Fitting an antibody to a DUF4325 domain

How can an antibody hold a surface that is oily in one place and polar just beside it? That was the problem posed by this site on a DUF4325 domain-containing protein from Bacillales. Its helices offered a cluster of hydrophobic side chains, its strands and loops offered hydrogen bonds, and positively charged lysines lay among them. The structures and rankings that follow all came from computation, and no affinity was measured.

The target sequence was: MVIQITDHVNHCVTNADGDIIRNLILGELLNENIVTVSFKNVLGVSSSFMNSAFIALLDDVSFEVIKKHLKIVHSTKTINDMMKKGVESV

The starting antibody Fv was: VH: EVQLVQSGAEVKKPGASVKVSCKASGYTFTSYAMHWVRQAPGQGLEWIGYISIKYGLITYRRKFQGRVTMTADTSTSTVYMELSSLRSEDTAVYYCARAGDYDTPVSPLRYWGQGTLVTVSS VL: DVQVTQSPSSLSASVGDRVTITCRSSQSSDFPFGWSSFSWYLHKPGKAPQLLIYEDDKRASGVPDRFSGSGSGTDFTLTISSLQPEDFATYYCQQIYGDIYTFGQGTKVEIK

Predicted starting complex, target first:
């Protein structure tokens, strides 16, 4: 499954924005399905969105499940750096 | 049986363009991303980019951005890679390669075409 | 840009030898979000590359069990437990980081 972020949220700003994306990802991860998230046409990402969409996945699934099943495409260096910092803060 | 059959060798002059084709069979053409990889003489493999019809995604390695265009013709199950403003350094064997996973364009390159030699010489 | 470096660049070996090739990336794979995945390919002159190992340590279909992959973070290893005559080739590691694919420079395995 591929999730195009801009198909589901207008902006990547709030925890509520992040929860929408997290729930889509989590539905696939709980079934051990491959899920790909596309940042195509995403202009910016807040730390609130990042924490709710991605970091909070670790509350429900293991690091290993995420590493094996979650793919990310059309990302930027800035977005990647935010994800790294978010994971390092856990 | 998955098969990727590429167009024949090309000889081009510097500054020209080349368009290499990759005809696919043995699977649902639109469901798997097609990647392009090249190998210059005496060099290693170099990834160029991919096209995914199913997901509307195209990504090129930064080095090729602005010179490469990937397109697909679903009626003939064929992917094209066009490289413009050719230089002698673009002399290489060009491969198409299909991603191995139905559900994502970013999977290992499992099926490969036979390769197409493109020679750029004055 | 991600840099991927293989070691050694070449080696000479005999049939039956254990061969180890290492791959190091400038981009760590300790991150959980599927940004980094390592694969290994075999390439012989006049033939298309062949996938050997994917997702760090999984053998592709039809690949003999003498081939194994391991590693974490920035460092990954291909091991051939007992080299066979058909294994003399050039080996490439590849990191998938996001949707960008980066090959190592290759390791040529030659007969001694």
């Amino acid at each position: 499954m591929v999730i195009q972020i801009t198909d589901h949220v207008n902006h990547c700003v709030t925890n509520a924005d992040g929860d929408i994306i997290r729930n889509l990802i989590l539905g696939e991860l709980l079934n051990e399905n491959i899920v790909t998230v596309s940042f195509k046409n995403v202009l910016g990402v807040s730390s609130s969105f990042m924490n709710s969409a991605f970091i909070a996945l670790l509350d429900d699934v293991s690091f290993e499940v995420i590493k094996k099943h979650l793919k990310i495409v059309h990302s930027t260096k800035t977005i990647n750096d935010m994800m790294k910092k978010g994971v390092e803060s856990v | 049986e998955v098969q990727l059959v590429q167009s024949g060798a090309e000889v081009k002059k510097p500054g020209a363009s080349v368009k290499v084709s990759c005809k696919a069979s043995g699977y649902t053409f639109t469901s798997y991303a097609m990647h392009w990889v090249r190998q210059a003489p005496g060099q290693g493999l170099e990834w160029i980019g991919y096209i995914s019809i199913k997901y509307g995604l195209i990504t090129y390695r930064r080095k090729f951005q602005g010179r490469v265009t990937m397109t697909a013709d679903t009626s003939t199950s064929t992917v094209y890679m066009e490289l413009s403003s050719l230089r002698s350094e673009d002399t290489a064997v060009y491969y198409c390669a299909r991603a191995g996973d139905y559900d994502t364009p970013v999977s290992p390159l499992r099926y490969w075409g036979q390769g197409t030699l493109v020679t750029v010489s004055s | 840009d991600v840099q991927v470096t293989q070691s050694p660049s070449s080696l000479s070996a005999s049939v039956g030898d254990r061969v180890t090739i290492t791959c190091r990336s400038s981009q760590s794979s300790d991150f959980p979000f599927g940004w980094s995945s390592f694969s290994w390919y075999l390439h012989k002159p006049g033939k298309a590359p062949q996938l050997l190992i994917y997702e760090d340590d999984k053998r592709a279909s039809g690949v003999p069990d003498r081939f194994s992959g391991s590693g974490s973070g920035t460092d990954f290893t291909l091991t051939i437990s007992s080299l066979q005559p058909e294994d003399f080739a050039t080996y490439y590691c590849q990191q998938i980081y996001g949707d960008i694919y980066t090959f190592g420079q290759g390791t040529k395995v030659e007969i001694k």

HC and LC mark the antibody's heavy and light chains, and residues without either label belong to the target. Numbering runs sequentially along each chain. Each variant was made from the best design so far, the incumbent, and compared with it.

In the starting model, the first light-chain loop set LC F31, LC P32, LC F33 and LC W35 against the helical region. The second heavy-chain loop ran past V2, K40 and H74, while the third lay over I34, T36, K71 and V73. From the third light-chain loop, LC D99 reached V73 and H74.

The first variant combined HC Y50N with LC F33M, and it ranked lower. HC Y50 had only grazed V73 and H74, whereas the ring of LC F33 had nestled among F54, I55, I66, L70, M83 and V87. Methionine is hydrophobic too, but a flexible chain may have filled that pocket less well than a flat ring. The variant could not be placed reliably on the target, and either change could have been responsible.

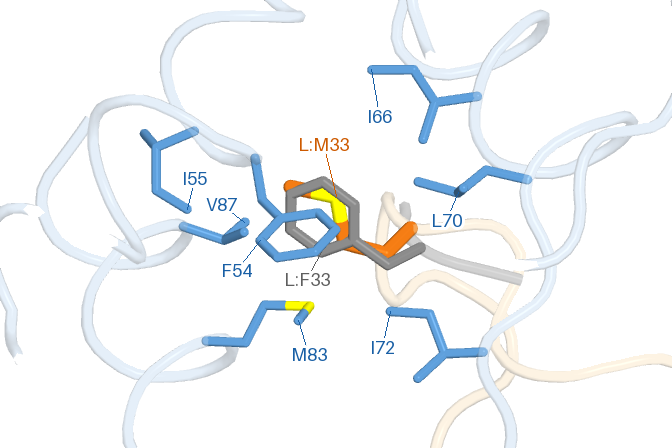
LC F33M is shown among target F54, I55, L70 and M83, with the old side chain gray, the new one orange and target residues blue. Each close-up shows one of several predicted models, with close polar atoms joined by dashes; only those that persist from model to model count as bonds in the text.

For HC Y55M with LC D99F, the predicted effect was strongly negative. HC Y55 had rested on V2, and LC D99 had leaned on V73 while hydrogen bonding to the backbone of H74. No dependable pose emerged. A phenylalanine side chain cannot make that hydrogen bond and needs more room, which offered one possible explanation, alongside the loss of the tyrosine ring.

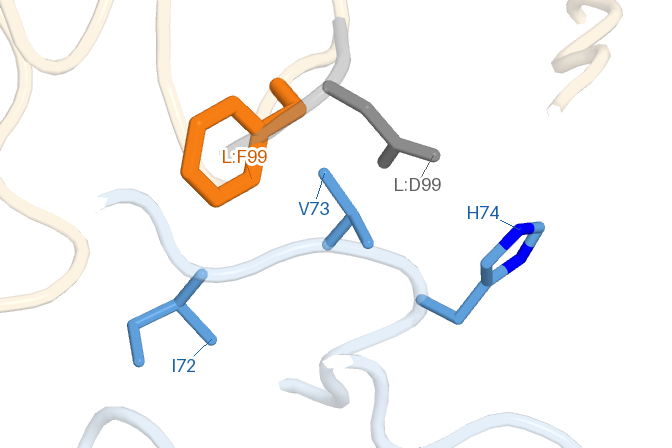
LC D99F is shown beside target I72, V73 and H74.

HC G56S left the ranking essentially unchanged. The glycine had hydrogen bonded to K40 through its backbone, and serine did the same, as might be expected of a contact that needs no side chain. Elsewhere, LC S29 gained a backbone hydrogen bond to K67 without evident benefit. The starting design remained the incumbent.

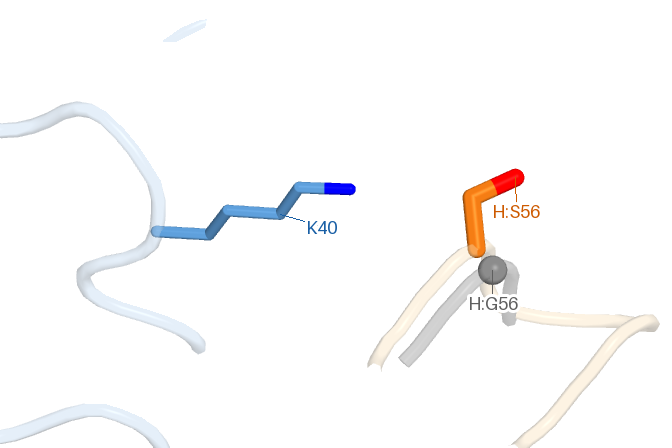
HC G56S is shown next to target K40.

LC P32R ranked far lower. The proline had fitted against F63, I66 and V87, and with arginine there the complex had no reliable arrangement. This change stood alone, so the loss belonged to it. Proline both stiffens a loop and supplies a compact nonpolar surface, and a long, charged side chain probably served neither purpose.

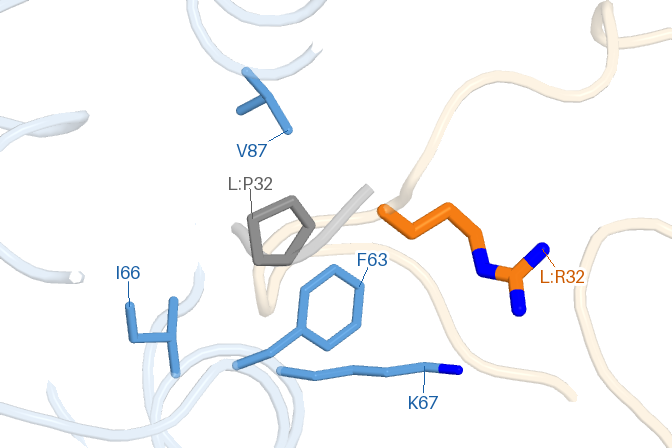
LC P32R is laid onto the earlier design's pose, near target F63, I66, K67 and V87.

Pairing HC T104W with LC Q27E had a large negative predicted effect. HC T104 had touched I34 and hydrogen bonded to T36, while LC Q27 had only brushed K84. Tryptophan may have been too bulky for the threonine's place against the strand, but the new pose was uncertain and the two changes could not be separated.

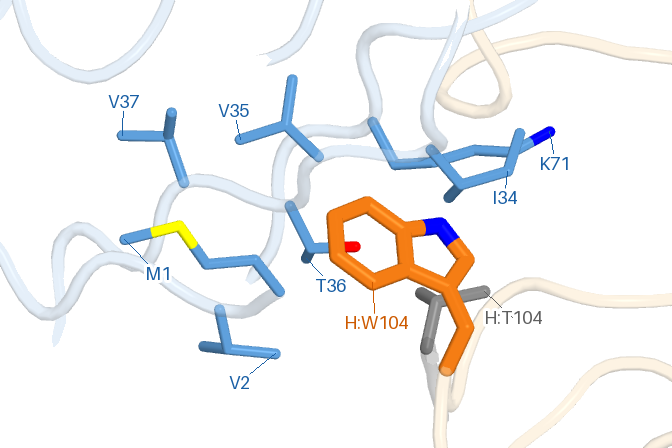
HC T104W is overlaid on the earlier design's pose, near target I34, T36 and K71.

With LC F33P and LC D99P, the design ranked much lower. These changes removed both the ring in the helical pocket and the side chain bonded to the H74 backbone. Proline could replace neither chemically, and it might also have distorted both loops, although there was no trustworthy model in which to check.

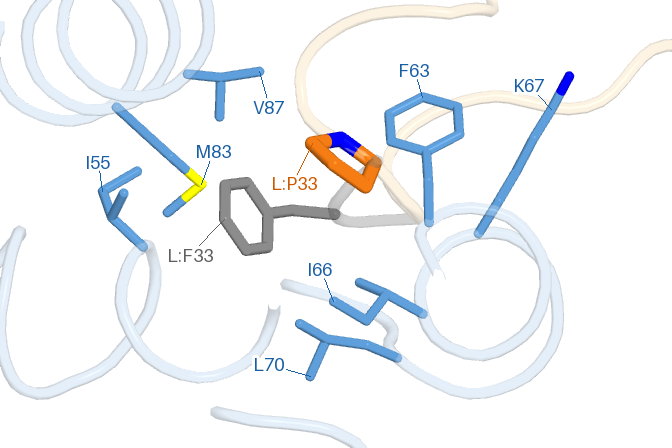
LC F33P is shown with target I55, F63, I66, L70 and V87.

LC G98R together with LC D99L also ranked far below the incumbent. The glycine had made only glancing contact with I72, next to the aspartate's contacts with V73 and H74. The new contacts could not be established. Arginine may have crowded the loop, and leucine, though close to aspartate in size, had no side-chain oxygen to accept a hydrogen bond.

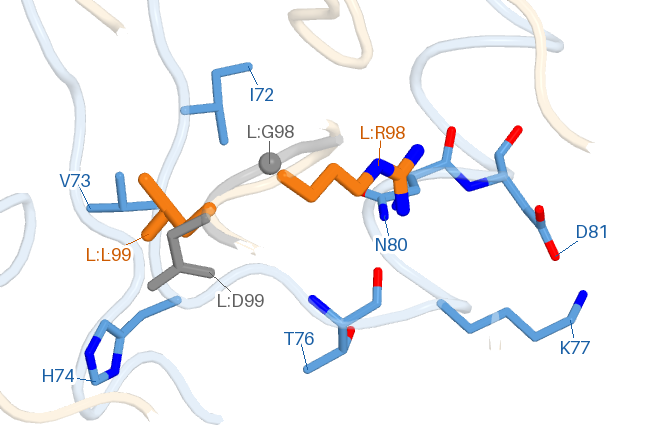
LC G98R and LC D99L are laid onto the earlier design's pose, near target I72, V73, H74 and N80.

The predicted effect of HC Y55L with LC G98A was negative. The tyrosine had covered V2 and the glycine had skimmed I72, but where their replacements sat was unclear. Leucine might have matched V2 less well than a broad ring, or alanine might have restricted a turn that relied on glycine's flexibility.

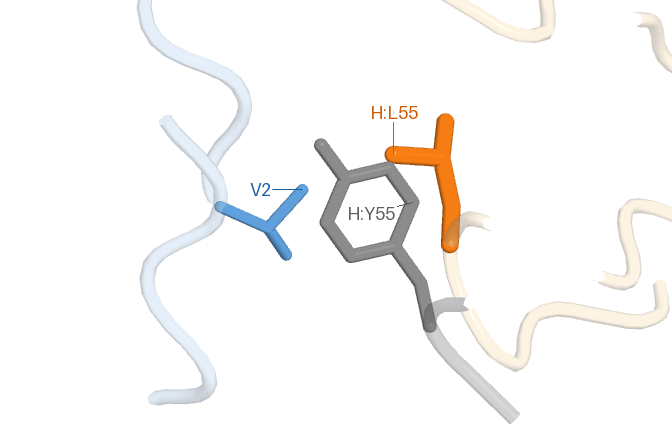
HC Y55L is shown beside target V2.

HC D101L with LC D99Y ranked far lower, leaving the starting design in place. HC D101 had scarcely reached I34, so the more obvious loss was the small acidic LC residue at V73 and H74. Again the pose was unresolved. Every variant so far that removed LC D99 had fared very badly, which suggested that it mattered, though each had carried a second change.

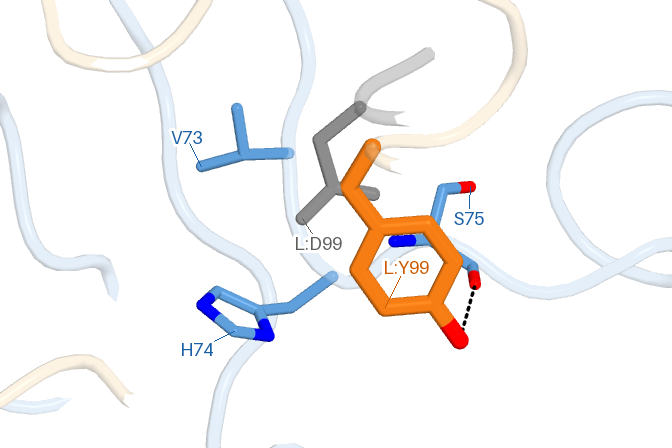
LC D99Y is shown near target V73, H74 and S75.

HC T104D with LC W35Y ranked higher and became the incumbent. In place of the threonine's contacts with I34 and T36, HC D104 formed a salt bridge with K71. The tryptophan had lain against I72, N80 and M83, whereas LC Y35 lay along K68 and K71. Lysine has a charged tip that suits a carboxylate and a hydrocarbon stem that suits a ring, so either change could have helped. Meanwhile, HC L57 gained contact with V73 as HC V106 lost it, and LC D99 lost its hydrogen bond to the H74 backbone.

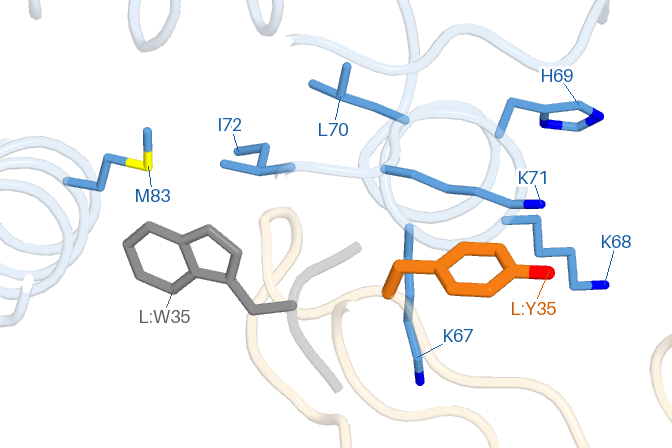
LC W35Y is shown with target K68, K71, I72 and M83.

On this new background, HC S107G had a strongly negative predicted effect. Serine and glycine alike only brushed K71, so the contacts did not explain the result. Perhaps glycine loosened the loop that carried HC D104.

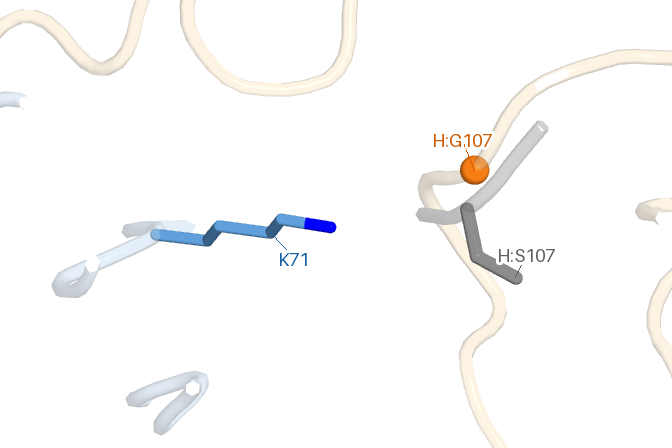
HC S107G is shown near target K71.

HC R110Y with LC G34I ranked about level with the incumbent and was not kept. Neither residue at HC position 110 had a consistent target contact. LC G34, originally bonded to the L70 backbone, by now only grazed K67, and the isoleucine settled against N80. Other contacts were traded: HC L57 exchanged V73 for S38, LC P32 exchanged V87 for K67, and LC F33 exchanged I72 for L58. The gains and losses may simply have cancelled.

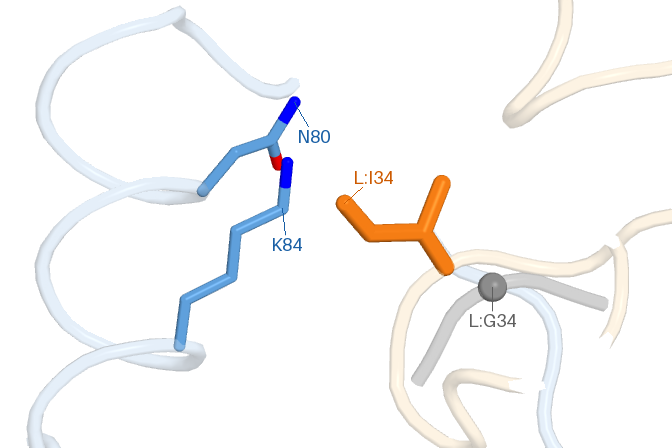
LC G34I is shown with target N80 and K84.

LC F33V, made alone, ranked lower. The phenylalanine had reached F54, I55, I66, L70, I72, M83 and V87, but valine sat against N80, M83 and K84. LC F31 shifted from M83 and K84 to I55 and L58, LC S29 met K67, and HC L57 lost V73. Valine was apparently too short to fill the pocket, and the rearranged loop did not make up the difference.

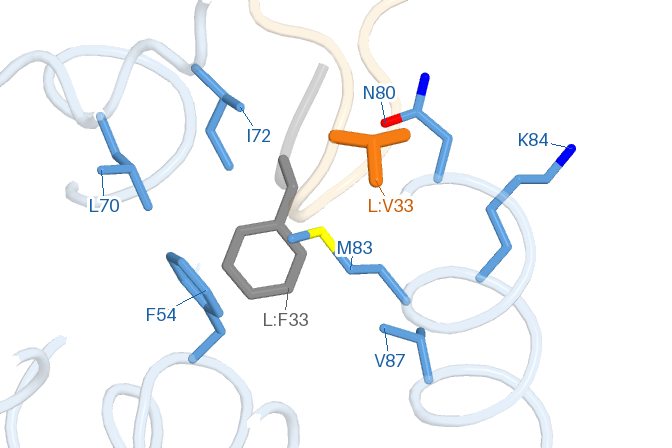
LC F33V is shown among target F54, L70, N80, M83 and K84.

For LC D99E, the predicted effect was positive, and the change was carried forward. The incumbent's aspartate touched V73 but no longer bonded to the H74 backbone. Glutamate kept the V73 contact and restored that hydrogen bond. Since the charge was the same, the likely advantage was the reach of one extra methylene group.

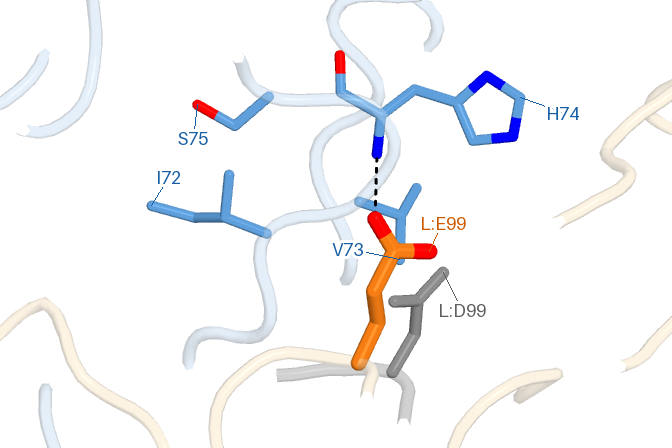
LC D99E is shown beside target V73, H74 and S75.

Adding HC S52F and LC G34I gave a variant that ranked higher, and it took over as incumbent. HC S52 had lacked a stable contact, and the phenylalanine only just reached V2. At LC position 34, a faint contact with K67 gave way to an equally faint one with K84. Such marginal contacts did not account for the gain. LC G34I had appeared in a neutral pair earlier, but both its partner and the background differed, so neither change could take the credit.

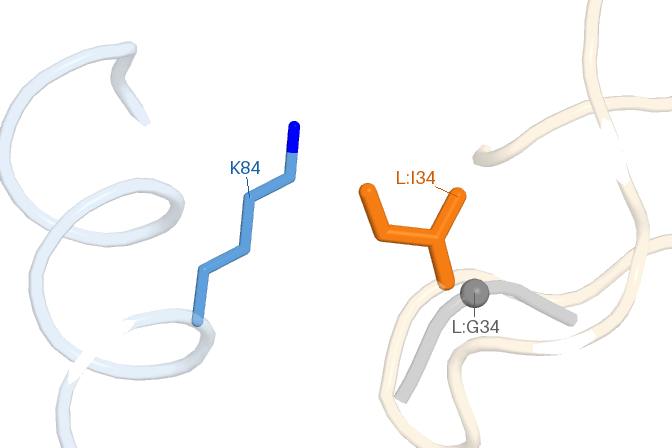
LC G34I is shown next to target K84.

HC L57Y with LC F33L ranked far lower and was set aside. The tyrosine kept the HC leucine's contacts with K40, V73 and H74, added V2 and S38, and hydrogen bonded to Q4 and S38, but HC T59 lost its hydrogen bond to H74. In the pocket, LC L33 retained F54, I55, M83 and V87 while losing I66 and L70. Nearby, LC D30 gained a salt bridge with K67, LC P32 met L58, and LC I34 pressed on K84. A less complete pocket fit or the lost H74 bond may have outweighed all these additions. More contacts did not guarantee a better design.

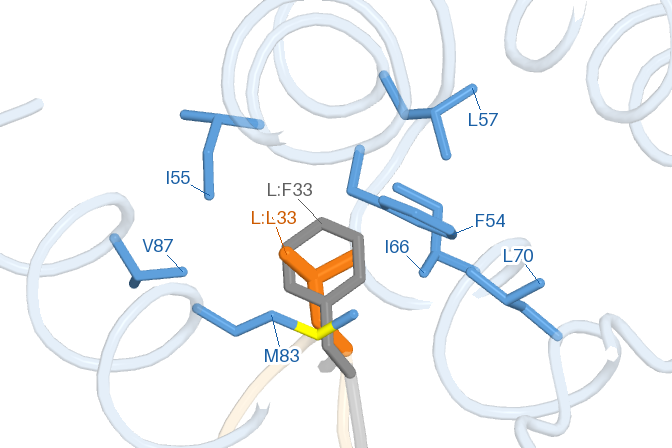
LC F33L is shown among target F54, I55, I66, L70, M83 and V87.

The best design overall therefore carried HC S52F, HC T104D, LC G34I, LC W35Y and LC D99E. It ranked far higher than the start, and its interface was predicted with confidence.

Its sequence was: VH: EVQLVQSGAEVKKPGASVKVSCKASGYTFTSYAMHWVRQAPGQGLEWIGYIFIKYGLITYRRKFQGRVTMTADTSTSTVYMELSSLRSEDTAVYYCARAGDYDDPVSPLRYWGQGTLVTVSS VL: DVQVTQSPSSLSASVGDRVTITCRSSQSSDFPFIYSSFSWYLHKPGKAPQLLIYEDDKRASGVPDRFSGSGSGTDFTLTISSLQPEDFATYYCQQIYGEIYTFGQGTKVEIK

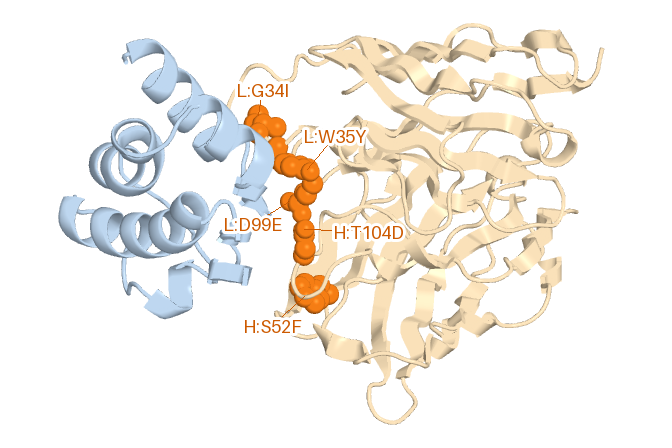
The whole final complex is shown with the target pale blue, the antibody pale orange and the side chains that differ from the start as orange spheres.

What, then, did this target want? At the helices, the predictions favored a closely fitted hydrophobic loop, with LC F33 in the pocket, compact LC P32 against F63, I66 and V87, and LC F31 over M83 and K84. Around K71, they favored the combination of an acid at HC position 104 and a tyrosine at LC position 35. At LC position 99, they favored a carboxylate long enough to reach the H74 backbone. The stretch from HC Y55 to HC T59 completed the modelled interface, with a ring on V2, a leucine against K40, V73 and H74, and hydrogen bonds to Q4, K40 and H74.

The clearest things to avoid, each tested alone, were arginine in place of LC P32, valine in place of LC F33 and glycine in place of HC S107. Less directly, the paired changes argued against other substitutes for LC F33, against nonpolar or aromatic residues at LC position 99, against great bulk at HC position 104, and against giving up HC Y55. Overall, the predictions favored keeping the aromatic anchor in its oily pocket and placing acidic side chains where they could reach their partners along the neighboring strand and loop.